Designing a nanobody against an acidic surface of a DUF6809 family protein

A surface rich in carboxylates poses a problem for any binder. Aspartate and glutamate are well solvated, and covering them is costly unless hydrogen bonds or opposite charges replace the displaced water. The site studied here, on a bacterial DUF6809 family protein, was mostly helical and carried many such groups, interspersed with glutamines, arginines and a few hydrophobic side chains.

The target sequence was: MYDYMQALQEKFFSDDIYAKQRQEIETIRCKLSHTLDKQQRKLLLQLVDAESQLRDDMALDSFIAGFRLACGIGSELGRSNWYS

The starting binder, a nanobody (VHH), was: QVQLVESGGGLVQAGDSLRLSCAASGRTDDIRYMAWFRQAPGKEREFVAAIWVTLETTYYADSVRGRFTISKDNAKNTVNLRMNSLKSEDTAIYYCAAAPRGRSGRPYYPGAYAYWGQGTQVTVSS

Modelled complex:
């Protein structure tokens, strides 16, 4: 189930509608990096990647929750046979 | 801007172990994931393993989980795939791939990866 849901999510989001915002984030990160020392740059990358991982995981969990809700509603509607 | 060079492929017998290496050069600070994919003759390229470089979170295809280990060597800017308990089904060309930051996609999706190596042949006999 979980691996199948990841494949479905990738199919639905194959066109990245947030590409501009992602690039803006990278531009800001790069500008900041030029003012930081080596240890600070490492921490910055860890922060950015940890936030990205959290965001990706939350997006998948929300997609799965929405899919499960929709299946539950569809099952109720099919049992009643009073929707067209 | 990022170049990937694989090494370590070869011919081995079923049950053997093999270690693949992928050396990255260029603007490697752009890289979020490094991964291995493989392609057997007549089949589509499939995900094998990935590592989120800075976080060191690892990802594996179910077919290799428990047998393969992906790891990185920070000193050499390399990612390694140790393949244990090899089977004839593991025979394929193995490709190293790298996914930049600022691109969407989870690690098992080939579309997440902008940079690809030339591939190294792994053949598992008998």
């Amino acid at each position: 189930m979980y691996d199948y849901m990841q494949a479905l999510q990738e199919k639905f989001f194959s066109d990245d509608i947030y590409a501009k915002q992602r690039q803006e984030i990278e531009t800001i990160r790069c500008k900041l990096s030029h003012t930081l020392d080596k240890q600070q740059r490492k921490l910055l990358l860890q922060l950015v990647d940890a936030e990205s991982q959290l965001r990706d995981d939350m997006a998948l969990d929300s997609f799965i929750a929405g899919f499960r809700l929709a299946c539950g509603i569809g099952s109720e509607l099919g049992r009643s046979n009073w929707y067209s | 801007q990022v170049q990937l060079v694989e090494s370590g492929g070869g011919l081995v017998q079923a049950g053997d172990s093999l270690r693949l290496s992928c050396a990255a050069s260029g603007r490697t600070d752009d890289i979020r994931y490094m991964a291995w994919f493989r392609q057997a003759p007549g089949k589509e390229r499939e995900f094998v393993a990935a590592i989120w470089v800075t976080l060191e979170t690892t990802y594996y295809a179910d077919s290799v989980r428990g047998r393969f280990t992906i790891s990185k060597d920070n000193a050499k800017n390399t990612v390694n795939l140790r393949m244990n308990s090899l089977k004839s089904e593991d025979t394929a060309i193995y490709y190293c791939a790298a996914a930049p930051r600022g691109r969407s996609g989870r690690p098992y999706y080939p579309g997440a990866y902008a940079y690809w190596g030339q591939g190294t042949q792994v053949t598992v006999s008998s």

All structures and outcomes were computational: a prediction, not an assay, decided each verdict. Each variant was made from the best design so far and compared with it. Residues are numbered sequentially along each chain, not by an antibody scheme, and all mutations were in the binder.

The first variant combined S104T and Y108D in CDR3, where S104 had rested against target D16 and R22, and Y108 against target Q6. The pair was expected to weaken binding and was dropped. The variant could not be placed reliably on the target. An added carboxylate may have been unwelcome on this acidic surface, but the two mutations were not separated.

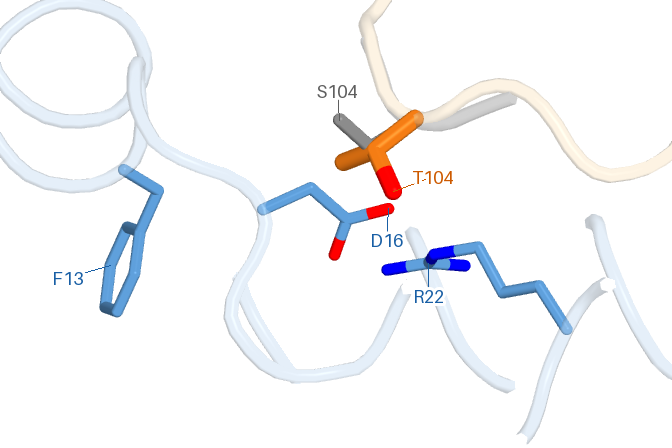
S104T near target F13, D16 and R22, with the variant overlaid on the earlier design's pose, the old side chain gray, the new one orange and target residues blue. The close-ups each come from a single predicted structure, whose polar contacts are dashed; the discussion ignores those that don't recur across predictions.

Next came D30S in CDR1 with S104R. Binder D30 had lain near the like charge of target E26, and S104 against target D16 and R22. The predicted verdict was improved binding, and both mutations were carried forward. S30 only grazed target E26 and R29. R104 formed a salt bridge with target E10, hydrogen bonded to the F13 backbone and lay against F13, D16 and the similarly charged R22. Binder R32 and W52 also gained hydrogen bonds to target S52 and D49, respectively, while Y59 lost its bond to target Q53. Relief of repulsion, the new bonds or both could have accounted for the gain.

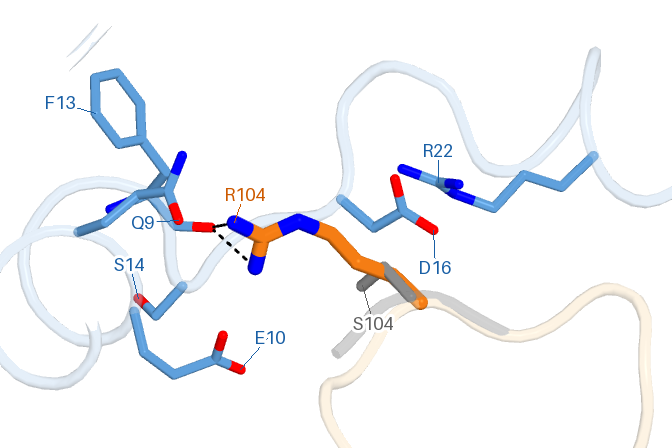
S104R with target E10, F13, D16 and R22.

D29E and R104K each preserved a charge. Binder D29, in CDR1, had lightly touched target R29 and L45, while R104 bridged to target E10. With both in place, the target was predicted to be engaged about as well as by the best design so far, and neither was kept. E29 formed a salt bridge with target R29, whereas K104 retained the bond to the target F13 backbone but lost E10. The gain and loss may have cancelled, or neither mattered much.

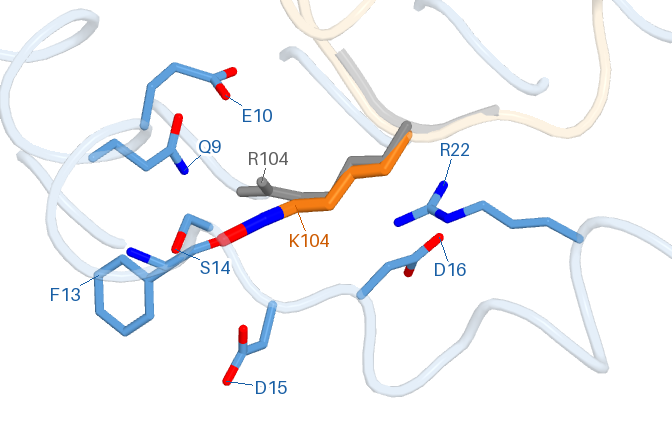
R104K with target E10, F13, D16 and R22.

R106S shortened a CDR3 side chain that had leaned on target Q6 and L60. Computationally, this variant bound comparably to the best design so far, which stood. S106 hydrogen bonded through its backbone to target E10, and the long cationic side chain appeared dispensable.

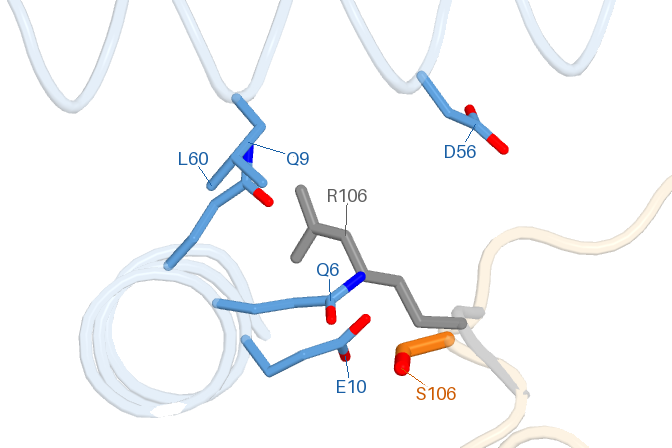
R106S with target Q6, E10, D56 and L60.

Y109W enlarged the CDR3 ring lying against target E10. It was expected to leave binding essentially as it was and was not adopted. Tryptophan kept the contact and added a hydrogen bond to E10, which perhaps only replaced one that the carboxylate could make with water.

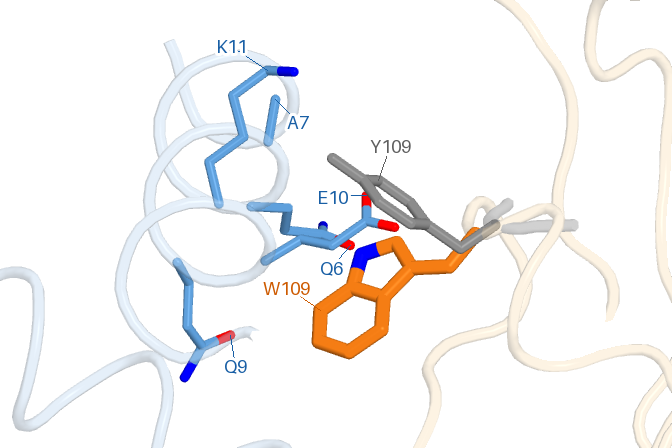
Y109W with target Q6, A7 and E10.

W52R and Y59E were made together in CDR2. Binder W52 had hydrogen bonded to target D49 and covered D49, S52 and Q53, while Y59 just reached target Q53. Predicted binding held steady, and the pair was set aside. R52 touched only target Q53, forming no salt bridge with D49, and E59 had no lasting contact. New contacts from binder T54 to target Q46 and from binder R106 to target Q6 may have compensated.

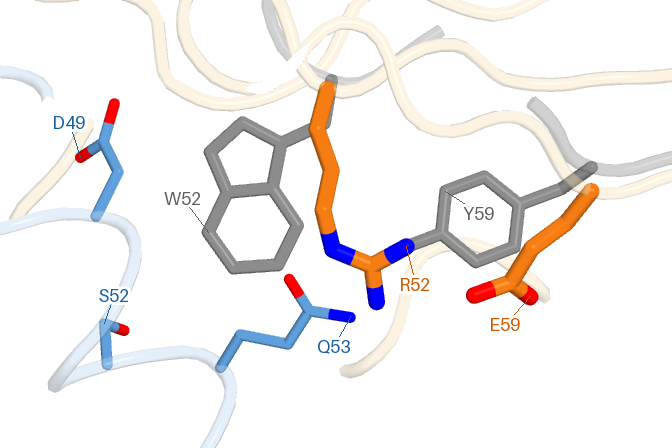
W52R and Y59E with target D49, S52 and Q53.

Another variant joined R27K in CDR1 to G102R in CDR3. R27 had been close to the like charge of target R29, and the G102 backbone had hydrogen bonded to target Q23. The modelled target was engaged about as well as before, so neither mutation was retained. K27 made no persistent contact, and R102 merely brushed target R22 and Q23. Any relief of repulsion may have been offset by losing the Q23 bond and that from binder R32 to target S52.

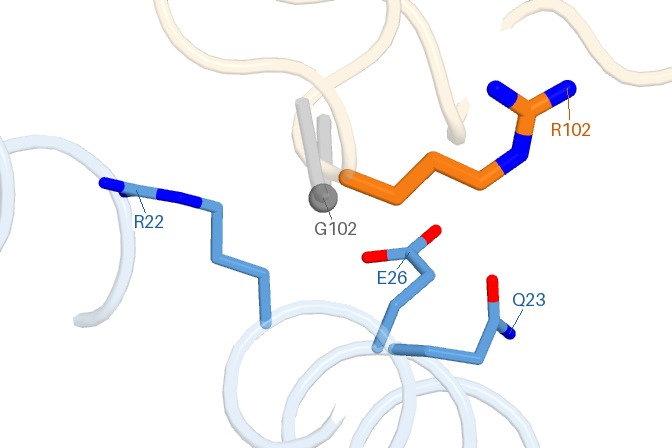
G102R with target R22, Q23 and E26.

R101N replaced a CDR3 arginine that formed a salt bridge with target D49 and lay across E26 and L45, near the like charge of R29. Computationally, the variant bound far less favorably than the best design so far and was discarded. No dependable arrangement of the complex emerged. Asparagine is shorter and neutral, so loss of the pairing with D49 was a likely cause.

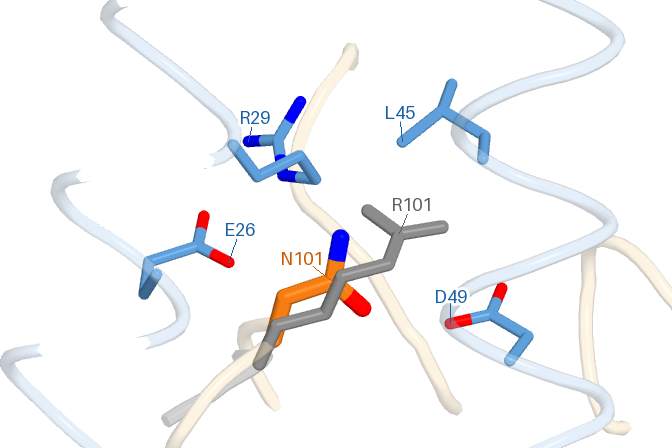
R101N overlaid on the earlier design's pose, with target E26, R29, L45 and D49.

T54L was then combined with R101Y. Both original residues had engaged target D49, T54 from CDR2 by a hydrogen bond and R101 by its salt bridge. The pair was expected to weaken binding greatly and was rejected. The binder's position became uncertain. Neither replacement could balance the charge of D49, and leucine has no hydroxyl to offer it, although the share of T54L in the loss remained unknown.

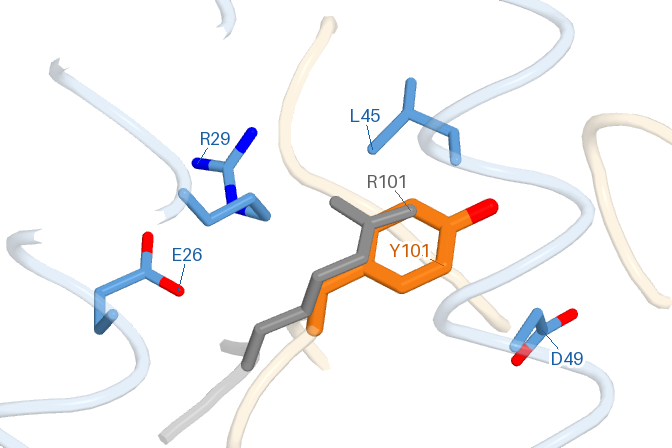
R101Y with target E26, R29, L45 and D49.

R101H and Y109R exchanged the arginine paired with target D49 and the tyrosine resting on target E10. The computed verdict was worsened binding, and both were dropped. H101 still touched target L45 and hydrogen bonded to D49, while R109 formed a salt bridge with target E10. A mostly neutral histidine plausibly replaced only part of the arginine's role, and the new bridge did not rescue the variant.

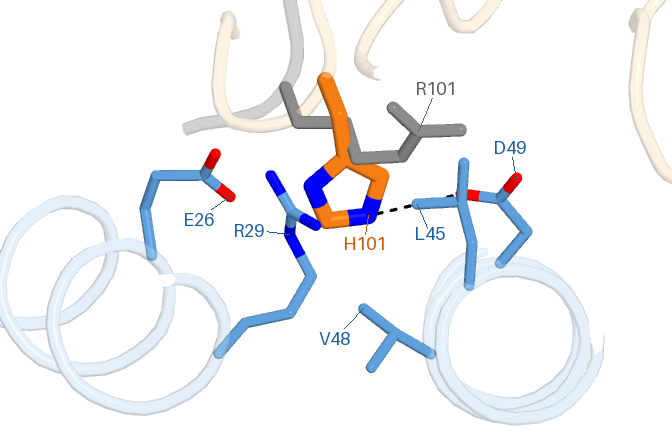
R101H with target E26, L45, V48 and D49.

R104Y and G105Y placed adjacent aromatic rings in CDR3. R104 had bonded to target E10 and the F13 backbone, whereas G105 scarcely met E10. With these mutations, the target was predicted to be engaged less well, and they were not kept. Y104 retained only the packing against target D16 and R22, and Y105 found no stable partner. Binder R106 and Y108 took up contacts with target E10 as Y109 left it. Replacing the flexible glycine may have rearranged the loop unfavorably, but this was not tested alone.

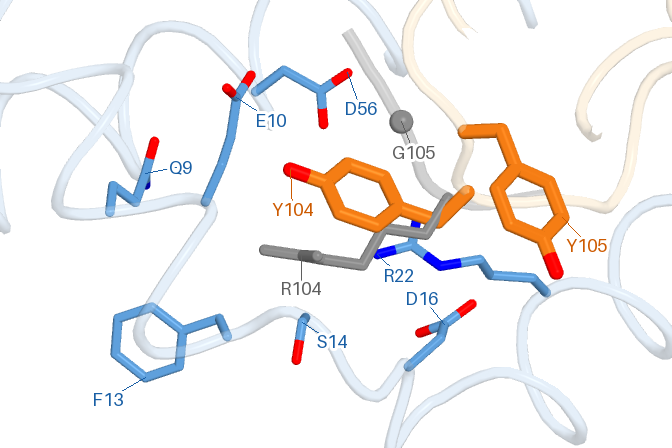
R104Y and G105Y with target E10, F13, D16 and R22.

W52Q put an amide in place of the indole that hydrogen bonded to target D49 and also covered S52 and Q53. Computationally, this binder compared favorably with the best design so far and replaced it. Q52 kept the bond and packing at target D49 but gave up the other contacts. Binder T54 now settled against target Q46 and D49, and R106 bonded to target Q6. A smaller hydrogen bond donor probably let CDR2 fit more closely around the carboxylate.

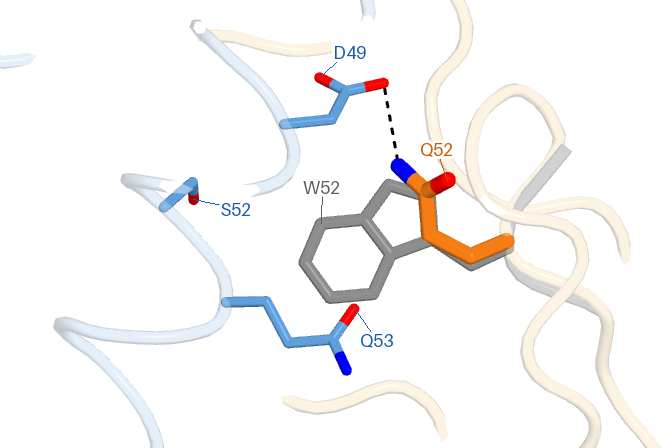
W52Q with target D49, S52 and Q53.

R104A removed the side chain that reached target E10 and the F13 backbone. It was expected to leave binding about the same, and arginine was retained. A104 lost both interactions but still lay against target D16 and R22. Those bonds therefore seemed to contribute little, which hinted, without proving it, that D30S had mattered more in the earlier pair.

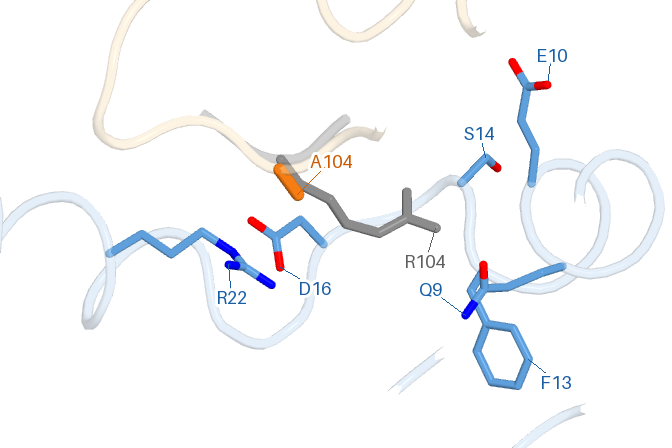
R104A with target E10, F13, D16 and R22.

T57A trimmed a CDR2 residue in marginal contact with target Q53. The predicted verdict was steady binding, and threonine stayed. A57 had no consistent partner, while binder Y59 gained a hydrogen bond to target Q53 and binder L55 lost contact with it. Position 57 appeared peripheral.

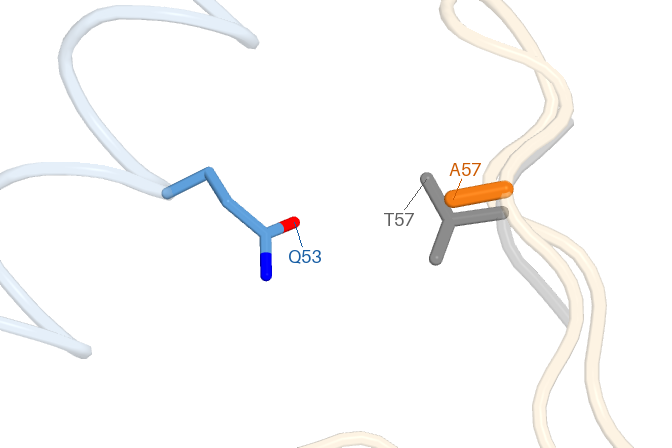
T57A with target Q53.

R101P introduced proline where arginine bridged to target D49 and rested on E26. With proline in place, predicted engagement was far poorer than for the best design so far, and the mutation was discarded. The binder had no well-defined placement. Proline may have strained the loop, but the missing cation was the explanation shared with the earlier replacements.

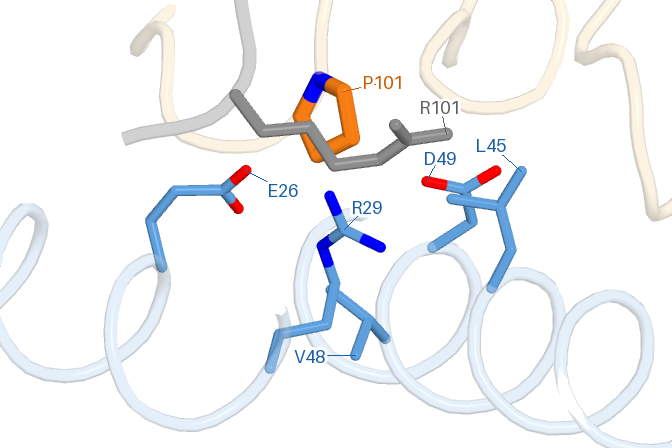
R101P with target E26, R29, L45 and D49.

G102Q was paired with Y108K. In the best design so far, G102 skimmed target R22, Q23 and E26, and Y108 lay on target Q6. Computationally, the variant bound more favorably, and both mutations were carried forward. Q102 packed against target Q23 and E26, and K108 formed a salt bridge with target D3. Binder R106 shifted its hydrogen bond from target Q6 to Q9 and lost a bridge to D57. Added packing and better charge matching were both plausible causes, and neither was isolated.

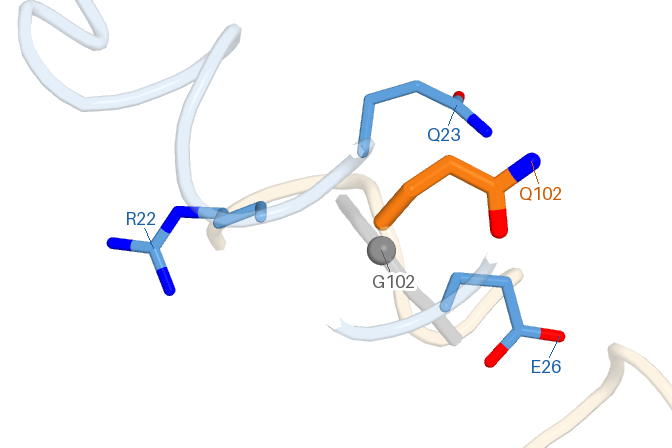
G102Q with target R22, Q23 and E26.

R101A left only a methyl group in place of the arginine, which still paired with target D49 near R29. It was expected to weaken binding severely and was rejected. Again, no trustworthy complex was obtained. Removing the repulsion from target R29 apparently counted for much less than losing the salt bridge.

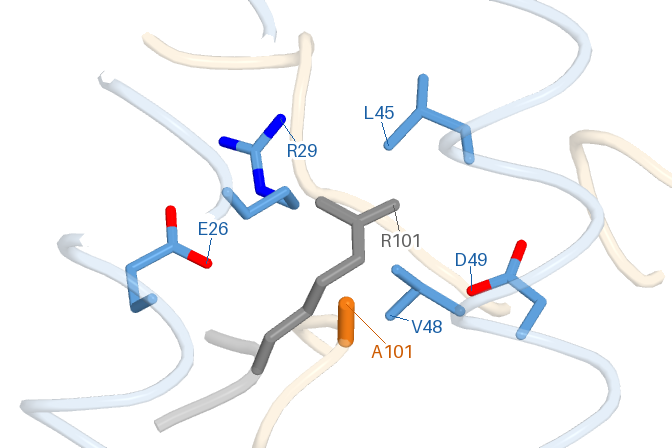
R101A with target E26, R29, L45 and D49.

S30D and T54G changed a serine that grazed target E26 and R29, and a threonine that hydrogen bonded to target D49 while contacting L45, Q46 and D49. Predicted binding worsened, and the pair was dropped. D30 sat against the like charge of target E26. G54 bonded to target D49 through its backbone but lost the packing, and binder Q52 shifted its bond to the D49 backbone. Renewed repulsion, a looser fit or both may have been responsible.

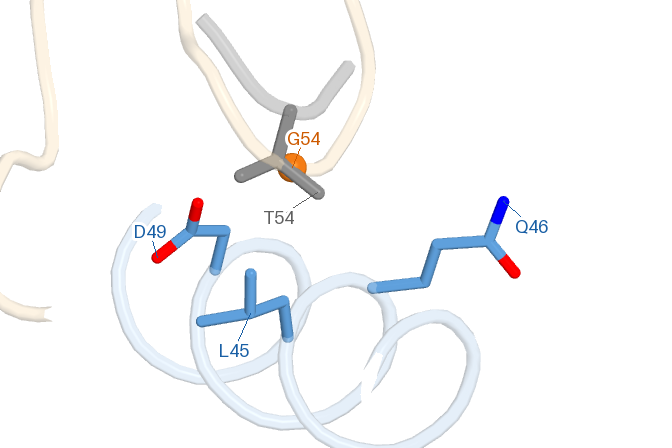
T54G with target L45, Q46 and D49.

L55F enlarged a CDR2 side chain that rested on target D49. With phenylalanine in place, the target was predicted to be engaged about equally well, and leucine was kept. F55 spread over target Q46, D49 and A50, and binder S30 gained a hydrogen bond to target E26, but binder Q52 lost its packing on D49. The contacts did not clearly explain why the broader coverage brought no benefit.

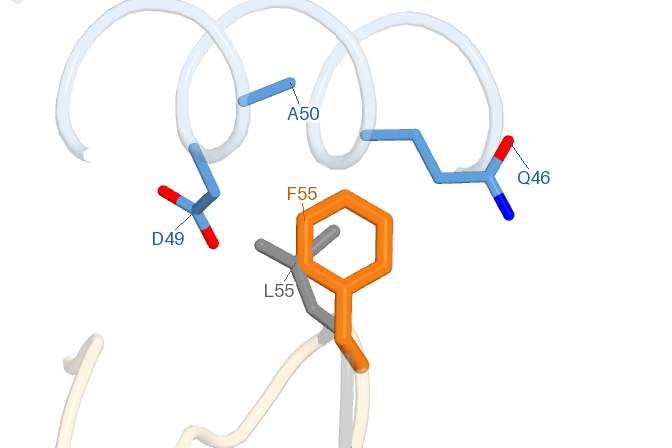
L55F with target Q46, D49 and A50.

The best design overall carried D30S, W52Q, G102Q, S104R and Y108K. It was predicted to bind far better than the starting nanobody, although confidence in its modelled interface was only moderate.

Its sequence was: QVQLVESGGGLVQAGDSLRLSCAASGRTDSIRYMAWFRQAPGKEREFVAAIQVTLETTYYADSVRGRFTISKDNAKNTVNLRMNSLKSEDTAIYYCAAAPRQRRGRPKYPGAYAYWGQGTQVTVSS

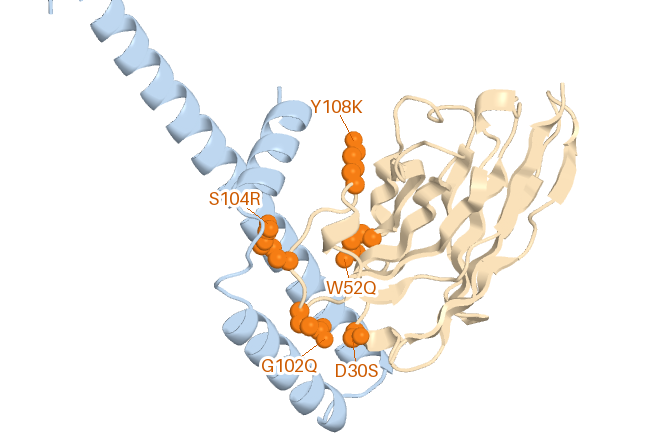
The whole final complex, with the target pale blue, the binder pale orange and side chains that differ from the start shown as orange spheres.

Above all, the predictions favored a binder organized around target D49. Arginine at binder position 101 supplied the countercharge, and every variant that replaced it fared worse. Around the same carboxylate, glutamine was preferred to tryptophan as the hydrogen bond donor at binder position 52, and either leucine or phenylalanine served at 55. Threonine at 54 offered both a hydroxyl and packing, though it was never changed alone. Farther out, the favored binder had a small neutral residue at 30 and glutamine at 102, both near target E26, and lysine at 108 facing target D3, with each preference resting on paired mutations.

Binder positions 57, 104, 106 and 109 each tolerated a single substitution, and extra hydrogen bonds or salt bridges did not reliably improve predicted binding. The predictions argued most strongly against removing R101 and, more tentatively, against acidic residues at binder positions 30 and 108, loss of the threonine at 54, and bulky rings together at 104 and 105.